A binder for the TonB C-terminal domain-containing protein from Pseudoxanthomonas has to deal with a chemically mixed surface. The site spans helices and strands, with methionines and aromatic rings lying among acidic and basic side chains, so covering the greasy parts risks leaving a nearby charge without a partner. Everything described here, structures and outcomes alike, came from a structural model and should be read as plausible but untested prediction.

The target sequence was: MLTLLLFTGMAYAGDDFDARVARATKVERSSPVGREYLMQEFMPETDEAFEKAHGDCSSQGQKGTTEKFTTVFDIDATGNIVNVAVAEKEQSNYTRCYAERITKIKAPPPPESFAKKGFPVVIQGTYQIR

The starting design, a 73-residue minibinder, was: MKELDFENMNIFNIALFLRMNGYEVEFFDDEEDLGVDEDEIPLASDIYKYLRAGEITPGQVFENSKDRYVRIV

Structure prediction before any mutation:
């Protein structure tokens, strides 16, 4: 009857990043308060900063290649971007640069219902390095 | 809720908005990867029109003012 223990151990070892992606996805699709924050406060206030982070980092990639990235982070109660993580298989000069640069971006404080755990955000994409 | 102004919005936020509405997207900053005529690509400022009309389908592309593109998967 040790099969159950093995599954439990394996699940905890591998799930933190995926669980954070899933939580962020649920908020962006199903939380009315979260969706309002994203559309009315986060996106307008951070737009230029995220564009700058991408532009600063795009020269870090190997030209002629496609960079996939899934980045998850939390916005804490005061608007700081914390706990930035990139999918393990997507670690690159670009994704390390991007993760570092976005930690410097200040977002509007998220709704109070997210204060304890932080407001989760996921950014996913595929882009070609020029 | 006020509509977002996508024309000058960065492509990650445009993609995030589309994901919020149930779509999966990819983005790129090179028209060459599209394989379509640039004149046939609707502007990101038209996203609300397409969304309200129910006309967003896989393969649909939108372009922002910074020559960045999203494509619905």
């Amino acid at each position: 009857m040790l099969t159950l223990l093995l599954f439990t151990g394996m699940a905890y070892a591998g799930d933190d990043f995926d669980a954070r992606v899933a939580r962020a996805t649920k908020v962006e699709r199903s939380s009315p308060v979260g969706r309002e924050y994203l559309m009315q406060e986060f996106m307008p206030e951070t737009d230029e900063a995220f564009e700058k982070a991408h532009g600063d980092c795009s020269s870090q990639g190997q030209k002629g290649t496609t960079e996939k990235f899934t980045t998850v982070f939390d916005i804490d109660a005061t608007g700081n971007i914390v706990n930035v993580a990139v999918a393990e298989k997507e670690q690159s000069n670009y994704t390390r640069c991007y993760a570092e640069r976005i930690t410097k971006i200040k977002a509007p404080p998220p709704p109070e219902s997210f204060a304890k755990k932080g407001f989760p955000v996921v950014i996913q994409g595929t882009y070609q390095i020029r | 809720m006020k509509e977002l102004d996508f024309e000058n919005m960065n492509i990650f936020n445009i993609a995030l908005f589309l994901r919020m509405n149930g779509y999966e997207v990819e983005f790129f900053d090179d028209e060459e990867d599209l394989g379509v005529d640039e004149d046939e690509i609707p502007l990101a400022s038209d996203i609300y029109k397409y969304l309200r009309a129910g006309e967003i389908t896989p393969g649909q592309v939108f372009e922002n003012s910074k020559d960045r593109y999203v494509r619905i998967v």

In the starting model, the binder's first helix laid F12, L16, F17 and M20 against the target, while N10 and N13 hydrogen-bonded to target D47. Binder F27, on a strand, paired through its backbone with target T126. Each variant was made from the running best and compared with it.

The predicted consequence of N13E/F27L was greatly weakened binding. Binder N13 had hydrogen-bonded to target D47 and the backbone of M43, and F27 had rested on target F69, G125 and Y127. The variant could not be placed reliably, so its contacts were unknown. Glutamate cannot donate those hydrogen bonds and might have repelled D47, but the two changes could not be separated.

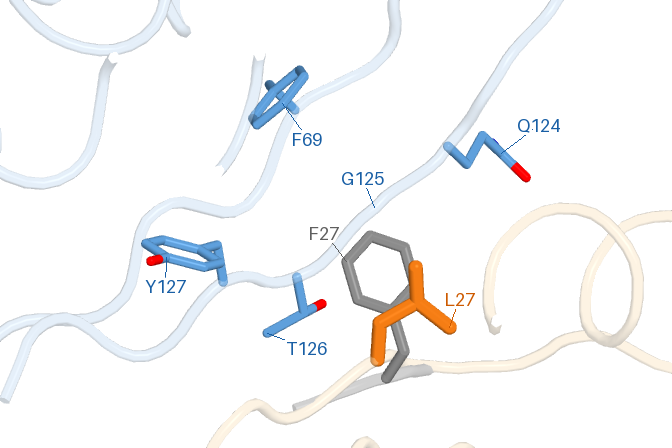
F27L beside target F69 and Q124 to Y127, with the old side chain gray, the new one orange and target residues blue. Each close-up shows one of several predicted models, with close polar atoms joined by dashes; the text goes by what most predictions agree on, which may be fewer bonds.

By the model's reckoning, F17I/F27Y was a far weaker binder than the running best. Again no trustworthy arrangement emerged. Binder F17 had lain against target M39, and a shorter, β-branched isoleucine may have covered it poorly, though the hydroxyl added at position 27 could also have been responsible.

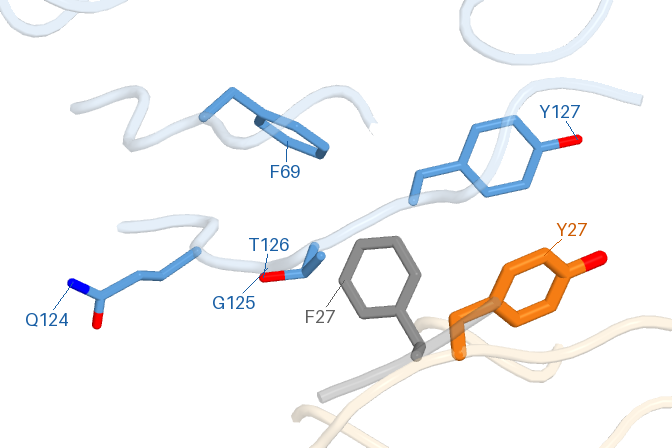
F27Y with target F69, G125, T126 and Y127.

Given L4M/F12G, the model expected diminished binding. Binder M4 kept the contact with target M39 and added M43. But F12 had nestled among target H54, F69, Y98 and I123, whereas glycine only grazed I123 and Q124. Removing the ring, and putting a flexible residue in a helix, probably outweighed the contacts gained elsewhere.

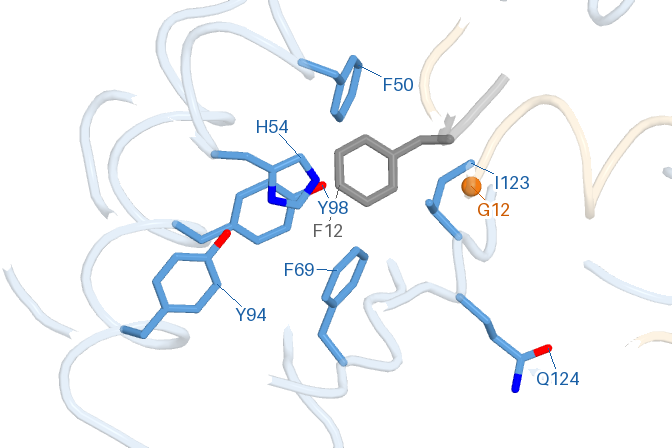
F12G amid target H54, F69, Y98 and I123.

M1H/L4Y weakened predicted binding. Binder Y4 reached further than leucine had, touching target M39, M43 and P44 and hydrogen-bonding to the M39 backbone, while H1 gave up methionine's hold on target E36 and Q40. Either that loss or the bulk of tyrosine could have mattered.

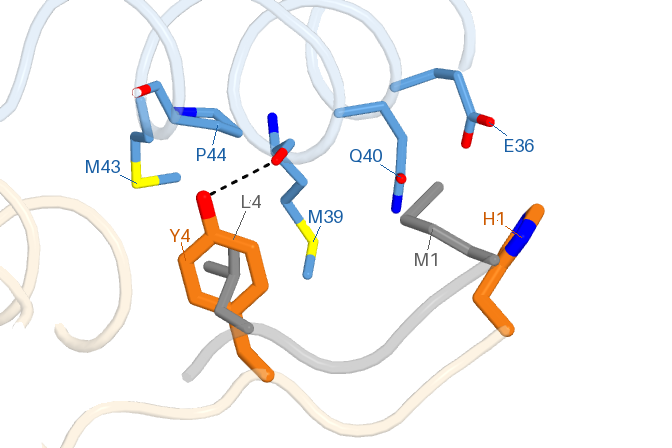
M1H/L4Y near target E36, M39, Q40, M43 and P44.

The model judged N21D/Y48K a much weaker binder than the running best. Binder D21 turned a glancing contact with target R35 into a salt bridge, and K48 lost only tyrosine's marginal contact with target M39. These contacts did not explain so large a drop; an effect on the binder's own fold was one possibility.

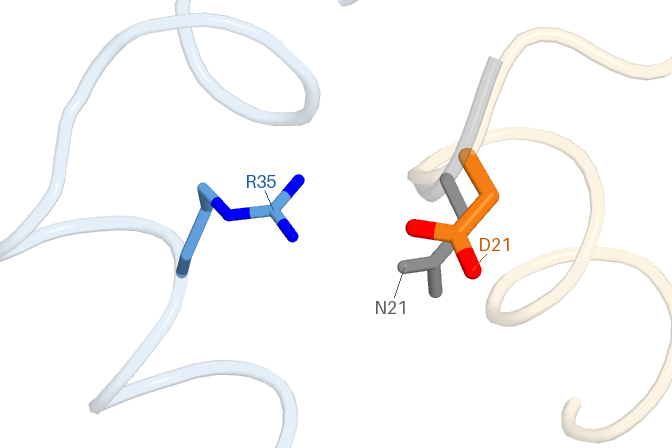
N21D with target R35.

With N8Q/F17L, expected binding fell sharply, and the model found no dependable placement. Binder N8 had only brushed target D47, so suspicion fell on the loss of the F17 ring from target M39. Both aliphatic replacements of F17 had fared badly, although neither was tested alone.

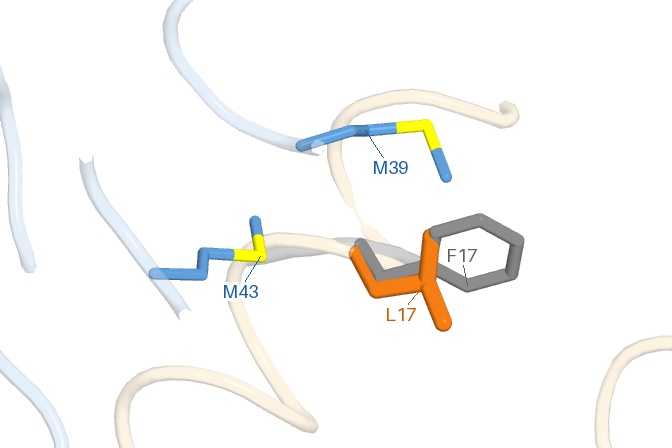
F17L with target M39 and M43.

The computed effect of L16E/D33S was weaker binding. Binder S33 made a hydrogen bond to target Q128, which aspartate had scarcely reached. E16 still lay against target M43, as leucine had, but brought its carboxylate close to target E28. Like charges at the edge of a hydrophobic patch were the likeliest cause.

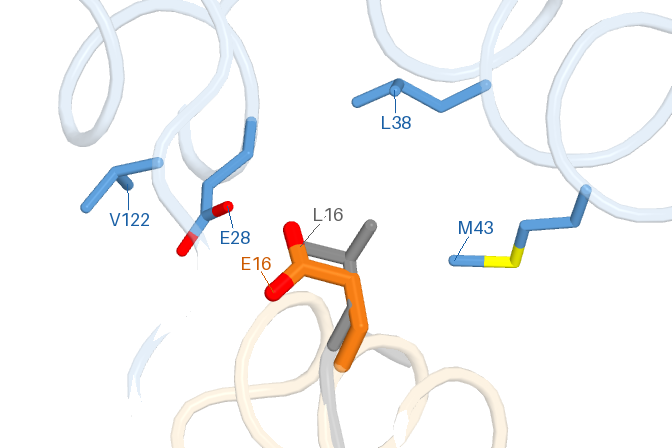
L16E among target E28, L38, M43 and V122.

N13Q/M20I was predicted to bind far more weakly than the running best and gave no credible complex. Binder M20 had fitted among target E28, R35, L38 and M39, a space that may suit a flexible, unbranched chain better than isoleucine. Glutamine at 13 kept the amide but lengthened its reach, perhaps spoiling the hydrogen bonds to target D47 and M43.

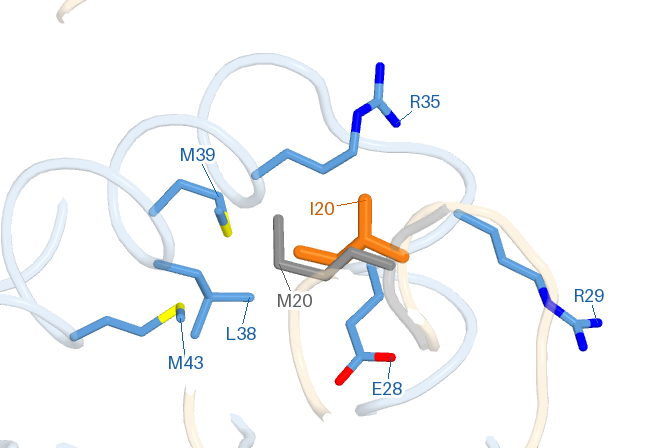
M20I among target E28, R35, L38 and M39.

Given E24M, the model expected essentially unaltered binding. The binder lost its salt bridge to target R29, and methionine made only fleeting contact with target Q124. The ion pair was apparently worth little, as is common where water competes for the charges.

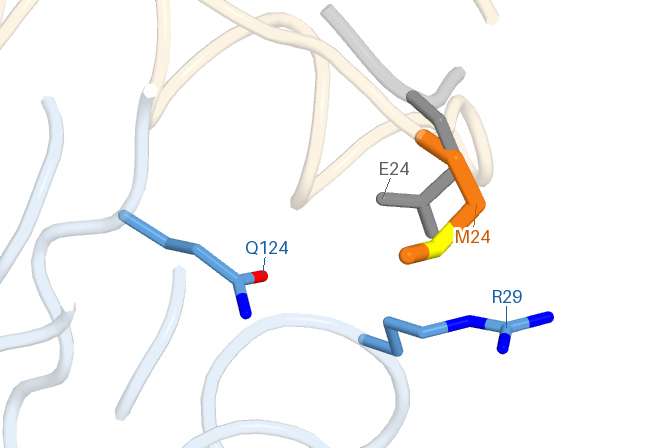
E24M with target R29 and Q124.

R19I reduced predicted binding. Binder R19 had formed a salt bridge with target E28 and a hydrogen bond to Q124. Isoleucine kept only the backbone hydrogen bond to target R29, and the bridge from binder E24 to R29 also disappeared. Since that bridge had seemed dispensable, the loss of arginine's reach across the site was the more plausible explanation.

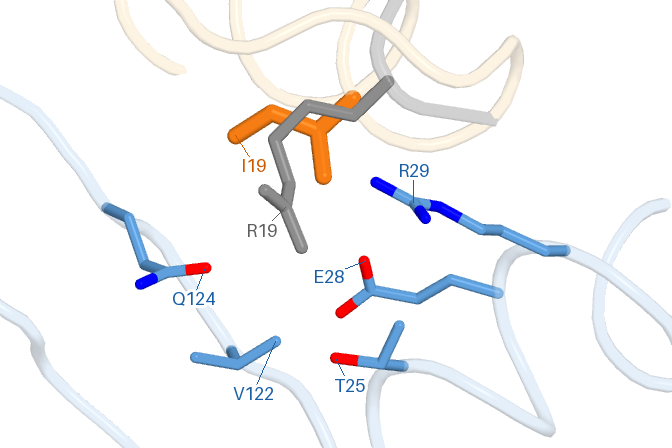
R19I with target E28, R29, V122 and Q124.

By the model's reckoning, N10S/N13T was a stronger binder and became the running best. Binder S10 and T13 both kept hydrogen bonds to target D47, although asparagine's bonds to the backbones of D47 and M43 were lost. Binder L4 now touched target M43, and L16 touched F42. Short hydroxyl side chains may have satisfied the aspartate while letting the hydrophobic surfaces settle together, which would also fit the poor showing of the longer residues at 13.

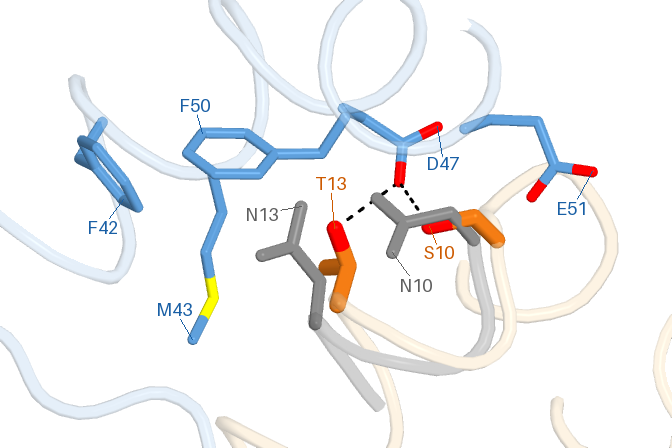
N10S/N13T with target F42, M43, D47 and E51.

With L16F/F27Q added, the model expected improved binding, and both changes were carried forward. Binder F16 kept leucine's contacts with target F42 and M43 and extended to V121. Q27 gave up the packing on target F69, G125 and Y127 and the backbone pairing with T126. Meanwhile binder F12 picked up target Y127, and binder K66 formed a salt bridge with target E51. Fuller packing at 16 was a reasonable guess for the gain. The F27 ring was evidently not essential here, which cast further doubt on its part in the earlier losses.

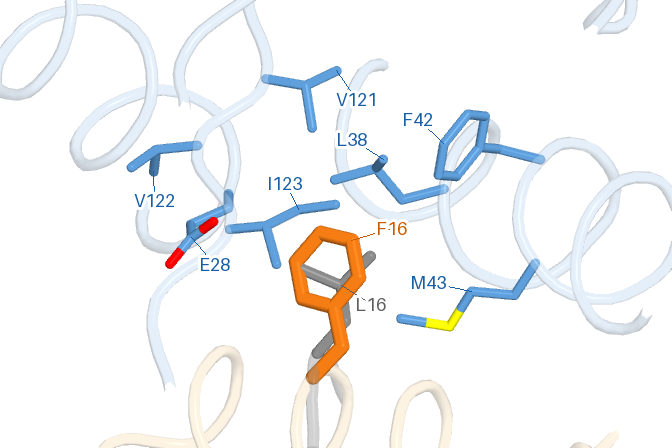
L16F among target L38, F42, M43, V121 and I123.

The predicted consequence of S10L/F16N was a severe loss of binding. Binder L10 lay against target D47, E48 and E51 but lacked serine's side-chain hydrogen bond to D47. N16 lost the packing on target F42 and V121 and hardly reached M43. Both changes looked mismatched, putting grease against acids and an amide against grease.

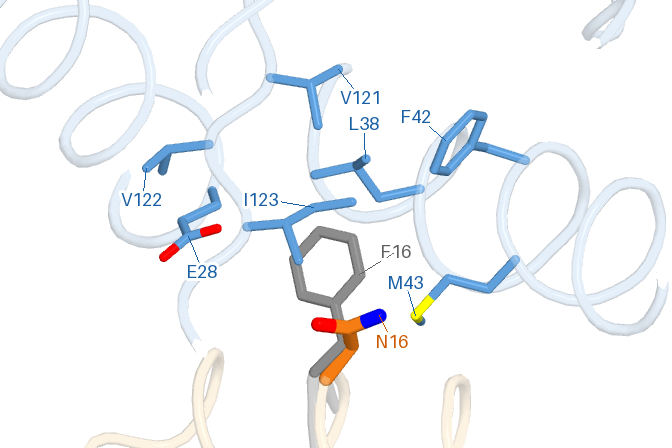
F16N among target F42, M43, V121 and I123.

The model rated M1P/D29E about as good a binder as the running best. Binder P1 lost methionine's contacts with target E36, M39 and Q40. E29 traded a backbone hydrogen bond to target Q128 for a hydrogen bond to Y127 and packing on Y127 and R130, while binder D30 gained a salt bridge to R130. Either the effects cancelled or these peripheral contacts counted for little.

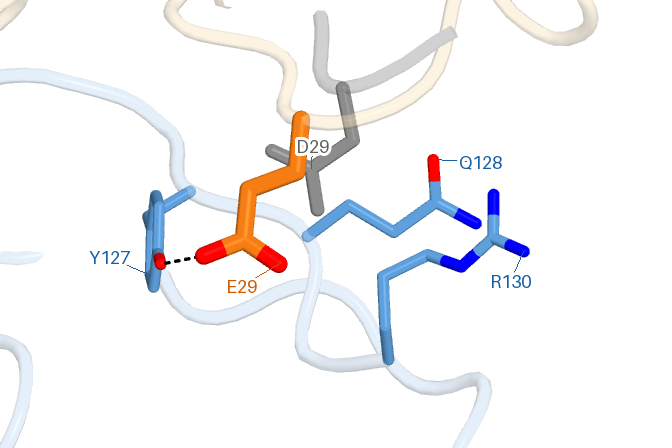
D29E beside target Y127, Q128 and R130.

Given R19M/D29S, expected binding was about the same. Binder M19 lost the salt bridge to target E28 and the side-chain hydrogen bonds, but still lay along Q124 and kept the backbone bond to R29. S29 exchanged its hydrogen bond to target Q128 for contact with R130. Set beside R19I, this suggested that a long chain reaching Q124 mattered more than charge, though the background differed and S29 might have compensated.

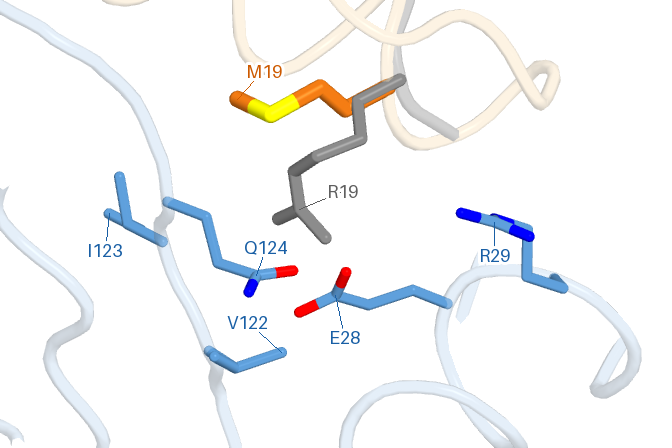
R19M with target E28, R29, V122 and Q124.

P42K strengthened predicted binding and was kept. Neither proline nor lysine at this binder loop position touched the target consistently. Elsewhere, binder L4 regained target M43 and F16 lost target F42, which hardly accounted for the gain. An indirect effect of loop flexibility or overall charge was possible.

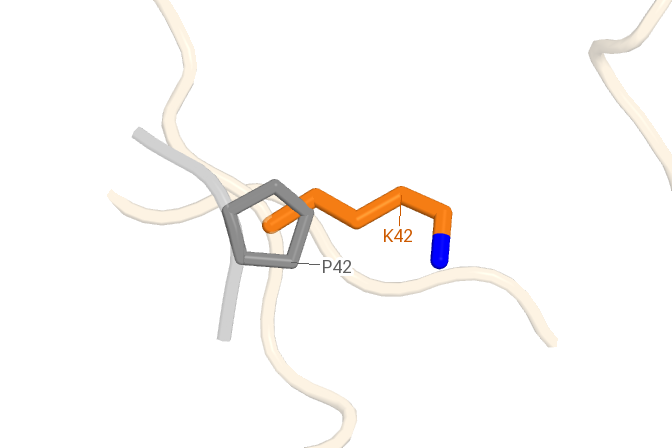
P42K, with no target residue near enough to be drawn.

The best design overall carried N10S/N13T/L16F/F27Q/P42K. It had a confidently modelled interface and was predicted to bind far better than the starting design.

Its sequence was: MKELDFENMSIFTIAFFLRMNGYEVEQFDDEEDLGVDEDEIKLASDIYKYLRAGEITPGQVFENSKDRYVRIV

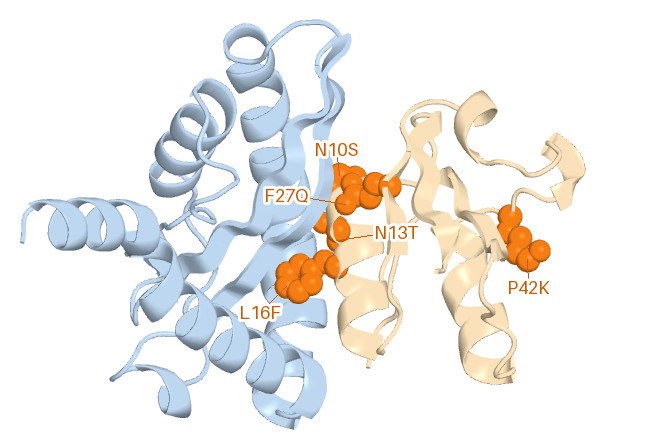
The final complex, with the target pale blue, the binder pale orange and the side chains that differ from the start as orange spheres.

For this target, the predictions favored a hydrophobic face on the binder's first helix: F12 against target H54, F69 and Y127, F16 against L38, M43, V121 and I123, F17 on M39, and M20 between R35, L38 and M39. Beside that face, they favored small hydrogen-bond donors at binder positions 10 and 13 for target D47, and a long side chain at 19 reaching target Q124. Most of these preferences rested on paired changes and so remained inferences.

The predictions argued against stripping the ring from binder position 12, placing acidic or polar residues at 16, lengthening 13, putting leucine at 10, or using smaller or branched aliphatic residues at 17, 19 and 20. Positions 24 and 29 seemed tolerant, and 27 could accept glutamine. Added salt bridges at the rim were no guarantee of better predicted binding, whereas a change away from the interface, lysine at binder position 42, did improve it.